Engineer: The surface this antibody Fv covers is a mostly helical face, with neighbouring loops and strands, of a DUF4440 domain-containing protein from Actinomycetes.

The target sequence is: MPEHNPAVEAAMELELALLTPKIRSSPERVGALLHPDFHEFGASGRHWSRAAIIASLAATTGQGPRPVAVSVMRGAQLAPDLVHLTYDTEYDGSRAHRSSLWRRIDGRWLLYFHQATPFSERAV

The starting Fv is: VH: QVQLVQSGAEVKKPGSSVKVSCKASGGTSTYYEIHWVRQAPGQGLEYLGYILPEYGFDNYNEKFKGRVTITADKSTSTAYMELSSLRSEDTAVYYCARSERRYSGKAFDYWGQGTMVTVSS VL: DVVMTQSPLSLPVTLGQPASISCRSSQSLLNSNGLSGLYWFQQRPGQSPRRLIYKISNRDSGVPDRFSGSGSGTDFTLKISRVEAEDVGVYYCMQRIGFQFTFGQGTKLEIK

Co-folded model of the target and the binder:
């Protein structure tokens, strides 16, 4: 029987949960998913600390729901406590390639690093 | 081995609310899900929603339009499903199910015994 | 909204003969690159459901090898190679795509 990778599936579920308005609007819930040393390079090129991204997400609450389309999600377990996810997003016409590193600390998966790289494709 | 024990049968009037409990014994994972599913008499299974207690993430079937709320108390290993604004068509057996996602990536590994909720005038 | 359609809804079968249950989804798993799956459950009379098959074709522990699942995209099948008396009950497919979980209507298997 083919083996499933539960670590990759756990990371995918948590990554997708972080994209929901319900999680993003709650500093407590976002914080529960982020590693203490979390940081990211956002789609604008800005470098975000853990505290800065939590505050930024909380500040954008109450703006109607914005659909985020996720596609091409792939994962690999690079070590017993390390999962790498890659996927694409589309939001309001903007597209980005995304990369996330999830680390397992004390039985919990926590997001350690995220990077977004904006891109565009044109029909030829 | 995990066992799920649900609260007893309830009889409710239309317009009221019901809260069903689901207590787990056993289980070794901090990454698990508690799902709720119902079955009207003589009918099929209908999905309600779930919660990830460790992360506070909950998600619901849109059909219920905010009438369902799923919560968990990690200290007592108990999950709850509350359904408000009850109608006669909400008469059903309500099941909880637990997914131990850490080890297998499987869904709905364990099921509770079911709780009959009867909504009548 | 995803719609899962099972066929047939009622399946009378002679003991020892094969049975086949079809499940069709309005939304394909082929283009799902994330959190997804297709599952089969058995509910014997008077009992809670139990899982038979996860991720299209993987049998759960303790499920007899006469049960098999197959399919892809929108079309899935549960087969029982030789029906036994203990197989009486209702069978449900369920699809997960992301955070959406959808059951089929159920197929009632009865012995003729």
């Amino acid at each position: 029987m083919p083996e499933h990778n539960p670590a990759v599936e756990a990371a995918m579920e948590l990554e997708l949960a972080l994209l929901t308005p319900k999680i993003r609007s709650s500093p407590e819930r976002v914080g529960a998913l982020l590693h203490p040393d979390f940081h990211e390079f956002g789609a604008s090129g800005r470098h975000w600390s853990r505290a800065a991204i939590i505050a930024s997400l909380a500040a954008t609450t109450g703006q109607g729901p914005r659909p985020v389309a996720v596609s091409v999600m792939r994962g690999a377990q690079l070590a017993p406590d390390l999962v790498h996810l890659t996927y694409d997003t589309e939001y309001d016409g903007s597209r980005a390639h995304r990369s996330s590193l999830w680390r397992r600390i004390d039985g919990r998966w926590l997001l350690y690093f995220h990077q977004a790289t904006p891109f565009s494709e044109r029909a030829v | 081995q995990v066992q799920l024990v649900q609260s007893g049968a309830e009889v409710k009037k239309p317009g009221s609310s019901v809260k069903v409990s689901c207590k787990a014994s056993g289980g070794t994972s901090t990454y698990y899900e508690i799902h709720w599913v119902r079955q009207a008499p003589g009918q099929g299974l209908e999905y309600l929603g779930y919660i990830l207690p460790e992360y506070g993430f909950d998600n619901y079937n849109e059909k219920f339009k905010g009438r369902v709320t799923i919560t968990a108390d990690k200290s007592t290993s108990t999950a709850y499903m509350e359904l408000s604004s009850l109608r006669s068509e909400d008469t059903a057996v309500y099941y909880c199910a637990r997914s131990e996602r850490r080890y297998s990536g499987k869904a709905f590994d364990y099921w509770g015994q079911g709780t009959m909720v009867t909504v009548s005038s | 909204d995803v719609v899962m359609t099972q066929s047939p809804l009622s399946l009378p079968v002679t003991l020892g003969q094969p049975a086949s249950i079809s499940c069709r989804s309005s939304q394909s798993l082929l283009n799902s690159n994330g959190l997804s799956g297709l599952y089969w459950f058995q509910q014997r009379p008077g009992q809670s459901p139990r899982r038979l098959i996860y991720k299209i074709s993987n049998r759960d522990s303790g499920v007899p090898d006469r049960f098999s699942g197959s399919g892809s995209g929108t079309d899935f099948t549960l087969k029982i190679s030789r029906v036994e008396a203990e197989d009486v009950g209702v069978y449900y497919c369920m699809q997960r795509i992301g955070f959406q979980f959808t059951f089929g209507q159920g197929t009632k298997l009865e012995i003729k």

How should I read the comparisons?

Analyst: Structures and outcomes alike are computed, not measured, with each binding change reflecting how a structure predictor rates that variant's interface. Binder residues carry H: or L: for the heavy or light chain, target residues have no prefix, and numbering is sequential along each chain. Each step is compared with the incumbent, the best design so far.

Engineer: The first mutation is H:T30Q in CDR-H1, where threonine hydrogen-bonds to the backbone of G107. What happens?

Analyst: It is predicted to be severely damaging, and the Fv can no longer be placed reliably. Glutamine may be too long to reproduce that close hydrogen bond.

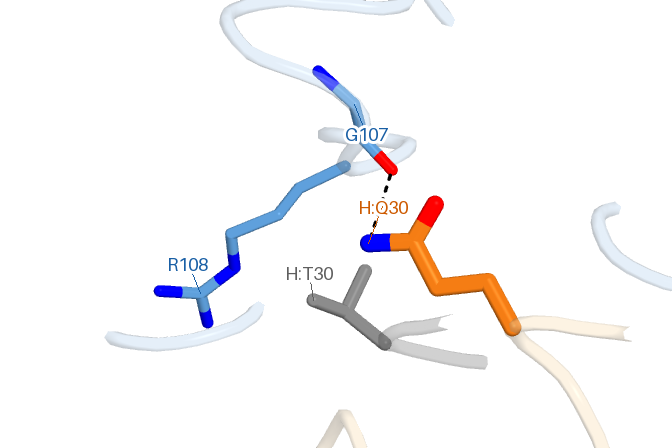
H:T30Q beside G107 and R108, with the old side chain gray, the new one orange and target residues blue. Dashes in these pictures mark polar contacts in a single prediction; the text counts only contacts that most of the models share.

Engineer: What about H:Y103F in CDR-H3? The tyrosine only grazes P6.

Analyst: This is predicted to be strongly deleterious, with no dependable binding arrangement. Only a hydroxyl is removed, so polarity may matter here, but the faint contact doesn't explain so large an effect.

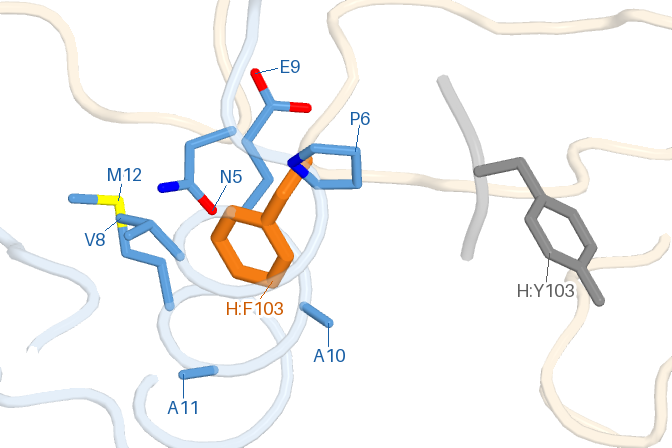
H:Y103F overlaid on the earlier design's pose, near target residues including P6, E9 and A10.

Engineer: In CDR-H2, a glycine's backbone hydrogen-bonds to R29. How does H:G56D fare there?

Analyst: It is predicted to be beneficial and becomes the incumbent. Aspartate keeps the backbone bond, rests against R29 and forms a salt bridge with it. Pairing an acid with that positive charge probably accounts for the gain.

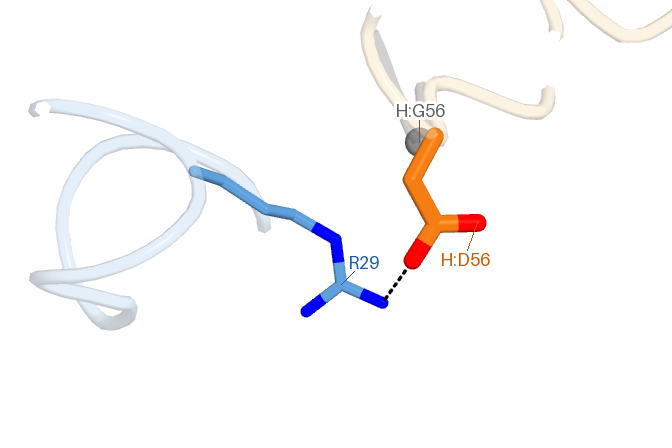
H:G56D with target residue R29.

Engineer: L:F99L changes a CDR-L3 phenylalanine lying against L16, A17 and T20. What follows?

Analyst: Leucine is predicted to be advantageous and is carried forward. It contacts E13 and L16, while L:L35 gains contact with M12. A smaller hydrophobic side chain may let the light chain settle better against this helix.

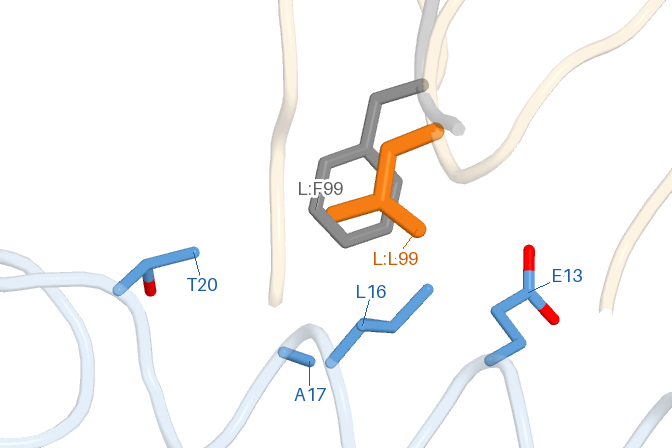
L:F99L with target residues E13, L16, A17 and T20.

Engineer: Next is H:Y103N/L:N33I. The tyrosine grazes P6, and the CDR-L1 asparagine brushes V70 through M73.

Analyst: The pair is predicted to be neutral, so the incumbent stays. H:N103 has no lasting target contact, while L:I33 nestles against L16 and V70. The separate effects are unknown, but in this combination the aromatic ring at H:103 appears dispensable.

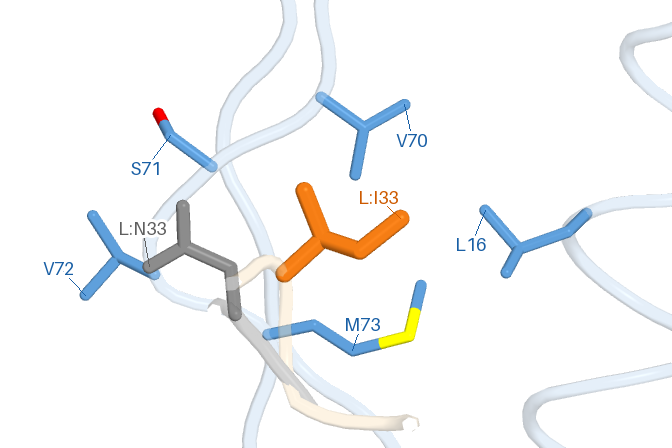
L:N33I with target residues L16 and V70 through M73.

Engineer: And next door, L:G34V? That glycine lightly touches M12 and M73.

Analyst: Valine is predicted to be tolerated, without displacing the incumbent. It leans on V70, which suggests there is room for a side chain but little reward for hydrophobic contact there.

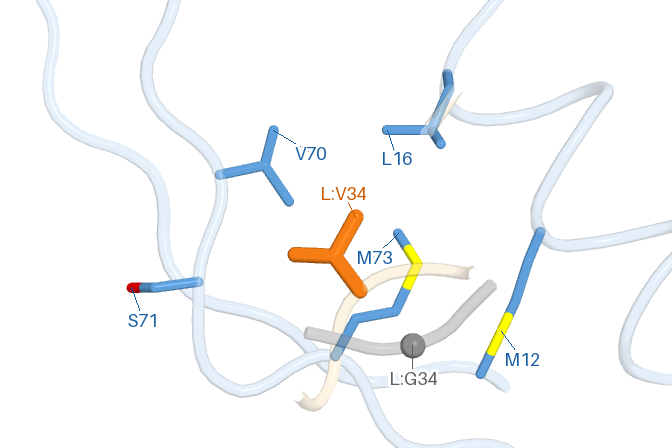
L:G34V near target residues including M12, V70 and M73.

Engineer: H:Y55G replaces a CDR-H2 tyrosine that contacts L14, A32 and L33 and hydrogen-bonds to the W109 backbone. What is the result?

Analyst: The mutation is predicted to be highly damaging, and no trustworthy pose emerges. Glycine offers neither the ring nor the hydroxyl, so an anchor is probably lost.

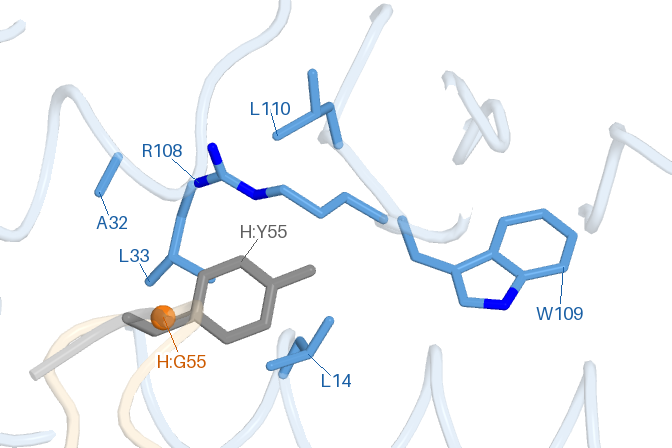
H:Y55G overlaid on the earlier design's pose, near target residues including L14, L33 and W109.

Engineer: In the same loop, H:P53 has no consistent contact with the target. What does H:P53L do?

Analyst: It is predicted to be deleterious. Leucine finds no steady partner either, although H:S104 gains contact with E9. The contacts don't explain the decline; proline may help shape the loop for its neighbours.

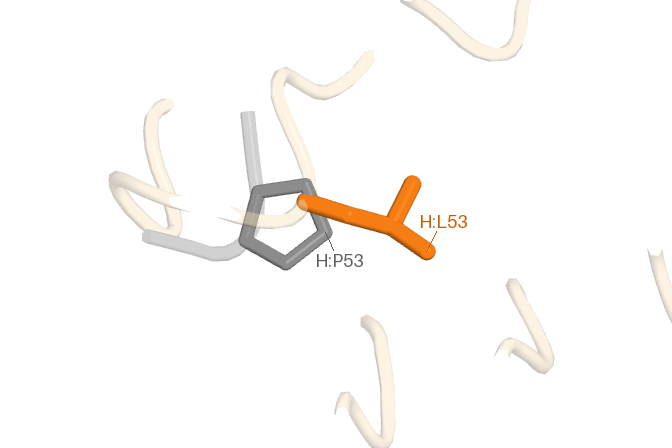
H:P53L, with no target residue close enough to draw.

Engineer: Consider H:Y31T/L:L99V. The CDR-H1 tyrosine lies against G107 and R108, and the leucine against E13 and L16.

Analyst: Together they are predicted to be very damaging. H:T31 lacks stable contact and L:V99 retains only L16, though H:S104 picks up N5. Both side chains shrink, so lost packing is a plausible cause, but neither can be blamed alone.

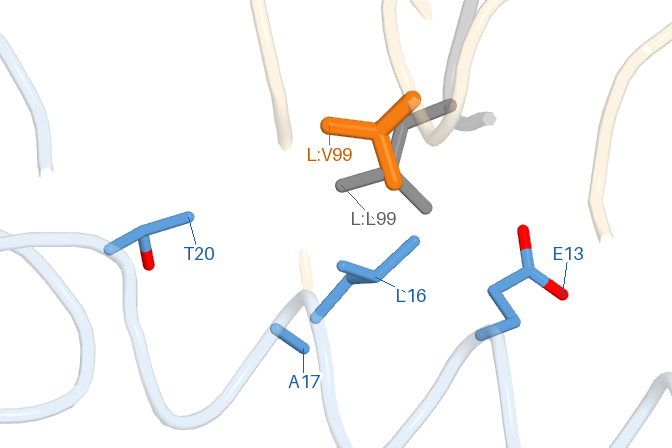
L:L99V with target residues E13, L16, A17 and T20.

Engineer: How about H:E54M/H:Y103D? The CDR-H2 glutamate just reaches R108 in the incumbent, and the tyrosine still skims P6.

Analyst: This step is predicted to be beneficial, and both mutations join the incumbent. H:M54 hydrogen-bonds to R108 through its own backbone, H:D103 brushes P6 and E9, and the L:G34 backbone gains a hydrogen bond to the target's histidine H4. These backbone bonds suggest an adjusted fit, though the credit can't be assigned to either mutation.

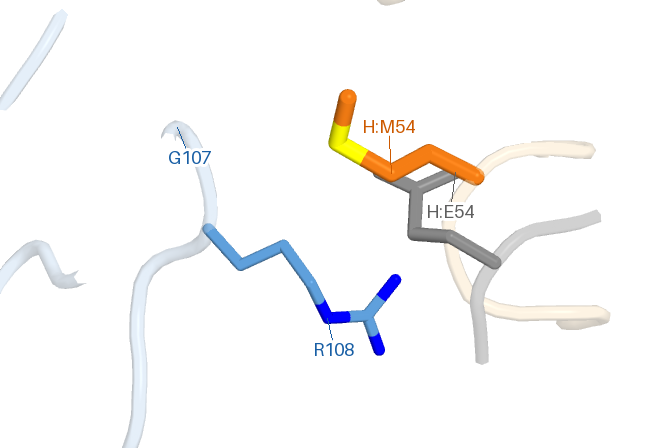
H:E54M with target residues G107 and R108.

Engineer: H:R102V changes a CDR-H3 arginine that has only glancing contact with P6. Does that matter?

Analyst: The swap is predicted to be deleterious. Valine still grazes P6, and H:Y31 gains a hydrogen bond to E13. However, H:S104 leaves P6, H:G105 loses its backbone bond to E9, and L:N33 leaves V70. Arginine may support the loop arrangement behind those contacts.

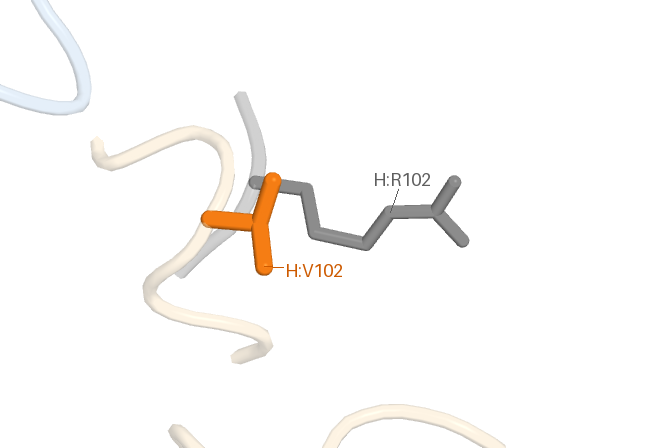
H:R102V, with no target residue near enough to show.

Engineer: L:N33 sits against V70 in the incumbent. What comes of L:N33S?

Analyst: Serine is predicted to be neutral and isn't adopted. It only skims L16 and M73. As with isoleucine earlier, contact with V70 seems to count for little.

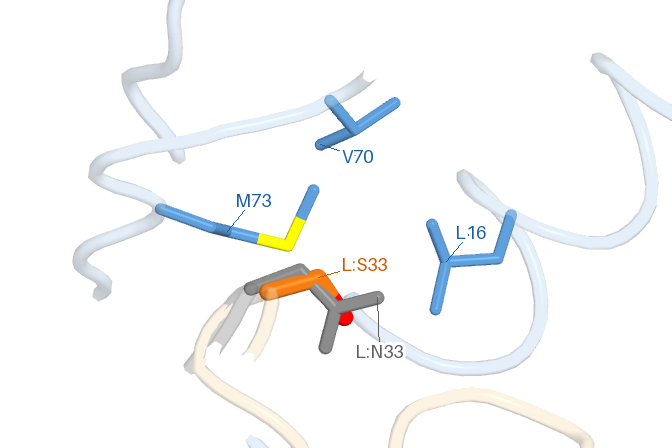
L:N33S with target residues L16, V70 and M73.

Engineer: Now H:Y55F. The tyrosine currently contacts L14, L33 and R108, and hydrogen-bonds to the W109 backbone.

Analyst: Phenylalanine is predicted to be severely deleterious. Its ring keeps that packing, but the W109 bond disappears. Elsewhere H:F57 gains T20, while H:S104 loses P6 and L:G34 loses its bond to target H4. Together with the glycine result, this suggests that the hydroxyl helps position the binder and that a ring alone is insufficient.

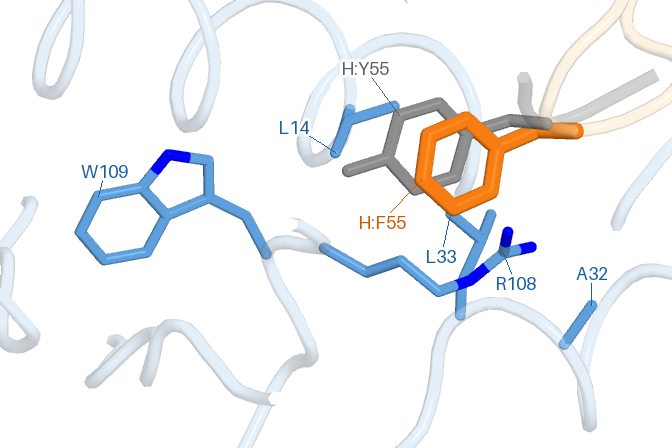
H:Y55F with target residues L14, A32, L33, R108 and W109.

Engineer: L:K55M replaces the CDR-L2 lysine that forms a salt bridge with E9. How does it compare?

Analyst: It is predicted to be tolerated, leaving the incumbent in place. Methionine makes faint contact with target H4, and L:L35 loses its packing against L16. The salt bridge seems dispensable, perhaps because CDR-H3 also supplies hydrogen bonding to E9.

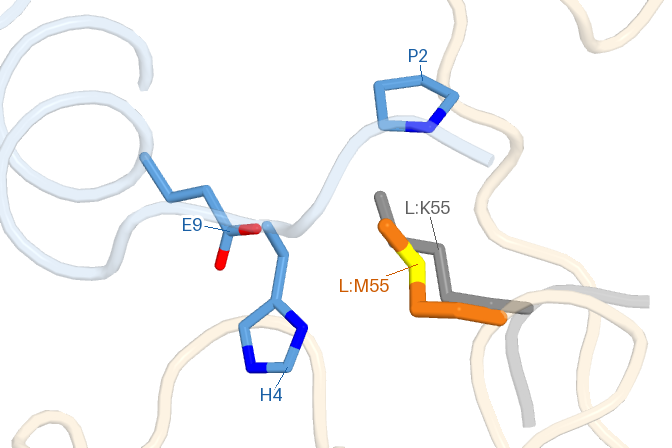
L:K55M with target residues P2, H4 and E9.

Engineer: Which design comes out best overall?

Analyst: The one carrying H:E54M/H:G56D/H:Y103D/L:F99L. Its predicted binding is far better than the start's, and its interface is modelled with confidence.

Its sequence is: VH: QVQLVQSGAEVKKPGSSVKVSCKASGGTSTYYEIHWVRQAPGQGLEYLGYILPMYDFDNYNEKFKGRVTITADKSTSTAYMELSSLRSEDTAVYYCARSERRDSGKAFDYWGQGTMVTVSS VL: DVVMTQSPLSLPVTLGQPASISCRSSQSLLNSNGLSGLYWFQQRPGQSPRRLIYKISNRDSGVPDRFSGSGSGTDFTLKISRVEAEDVGVYYCMQRIGLQFTFGQGTKLEIK

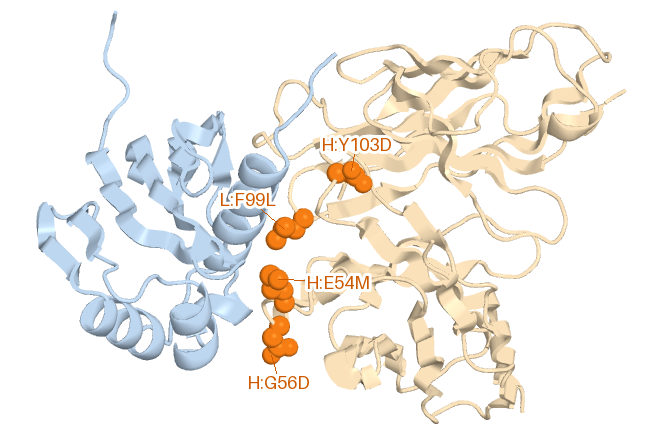
The whole final complex, with the target pale blue, the binder pale orange and side chains that differ from the start as orange spheres.

Engineer: So what does this target want from a binder?

Analyst: The predictions favor tyrosine at H:55, with its ring against L14 and L33 and its hydroxyl bonded to the W109 backbone. At L:99 they favor leucine over phenylalanine against E13 and L16. At H:56 they favor aspartate over glycine, although its R29 salt bridge is not evident in the final model.

Around those positions, H:Y50, H:R101 and L:R96 give E13 polar or positive partners, H:S104 and H:G105 hydrogen-bond to E9, and H:D58 pairs with K22. H:F57 and L:L35 supply hydrophobic packing. These roles rest on modelled contacts alone, since no step mutates them.

H:M54 and H:D103 are favored as a pair. The predictions also favor keeping H:T30, H:P53 and H:R102, however sparse their contacts, and avoiding phenylalanine at H:55 or H:103, glycine at H:55, and shrinking H:Y31 and L:L99 together. L:33, L:34 and L:55 accept the substitutions tried, with no clear predicted gain.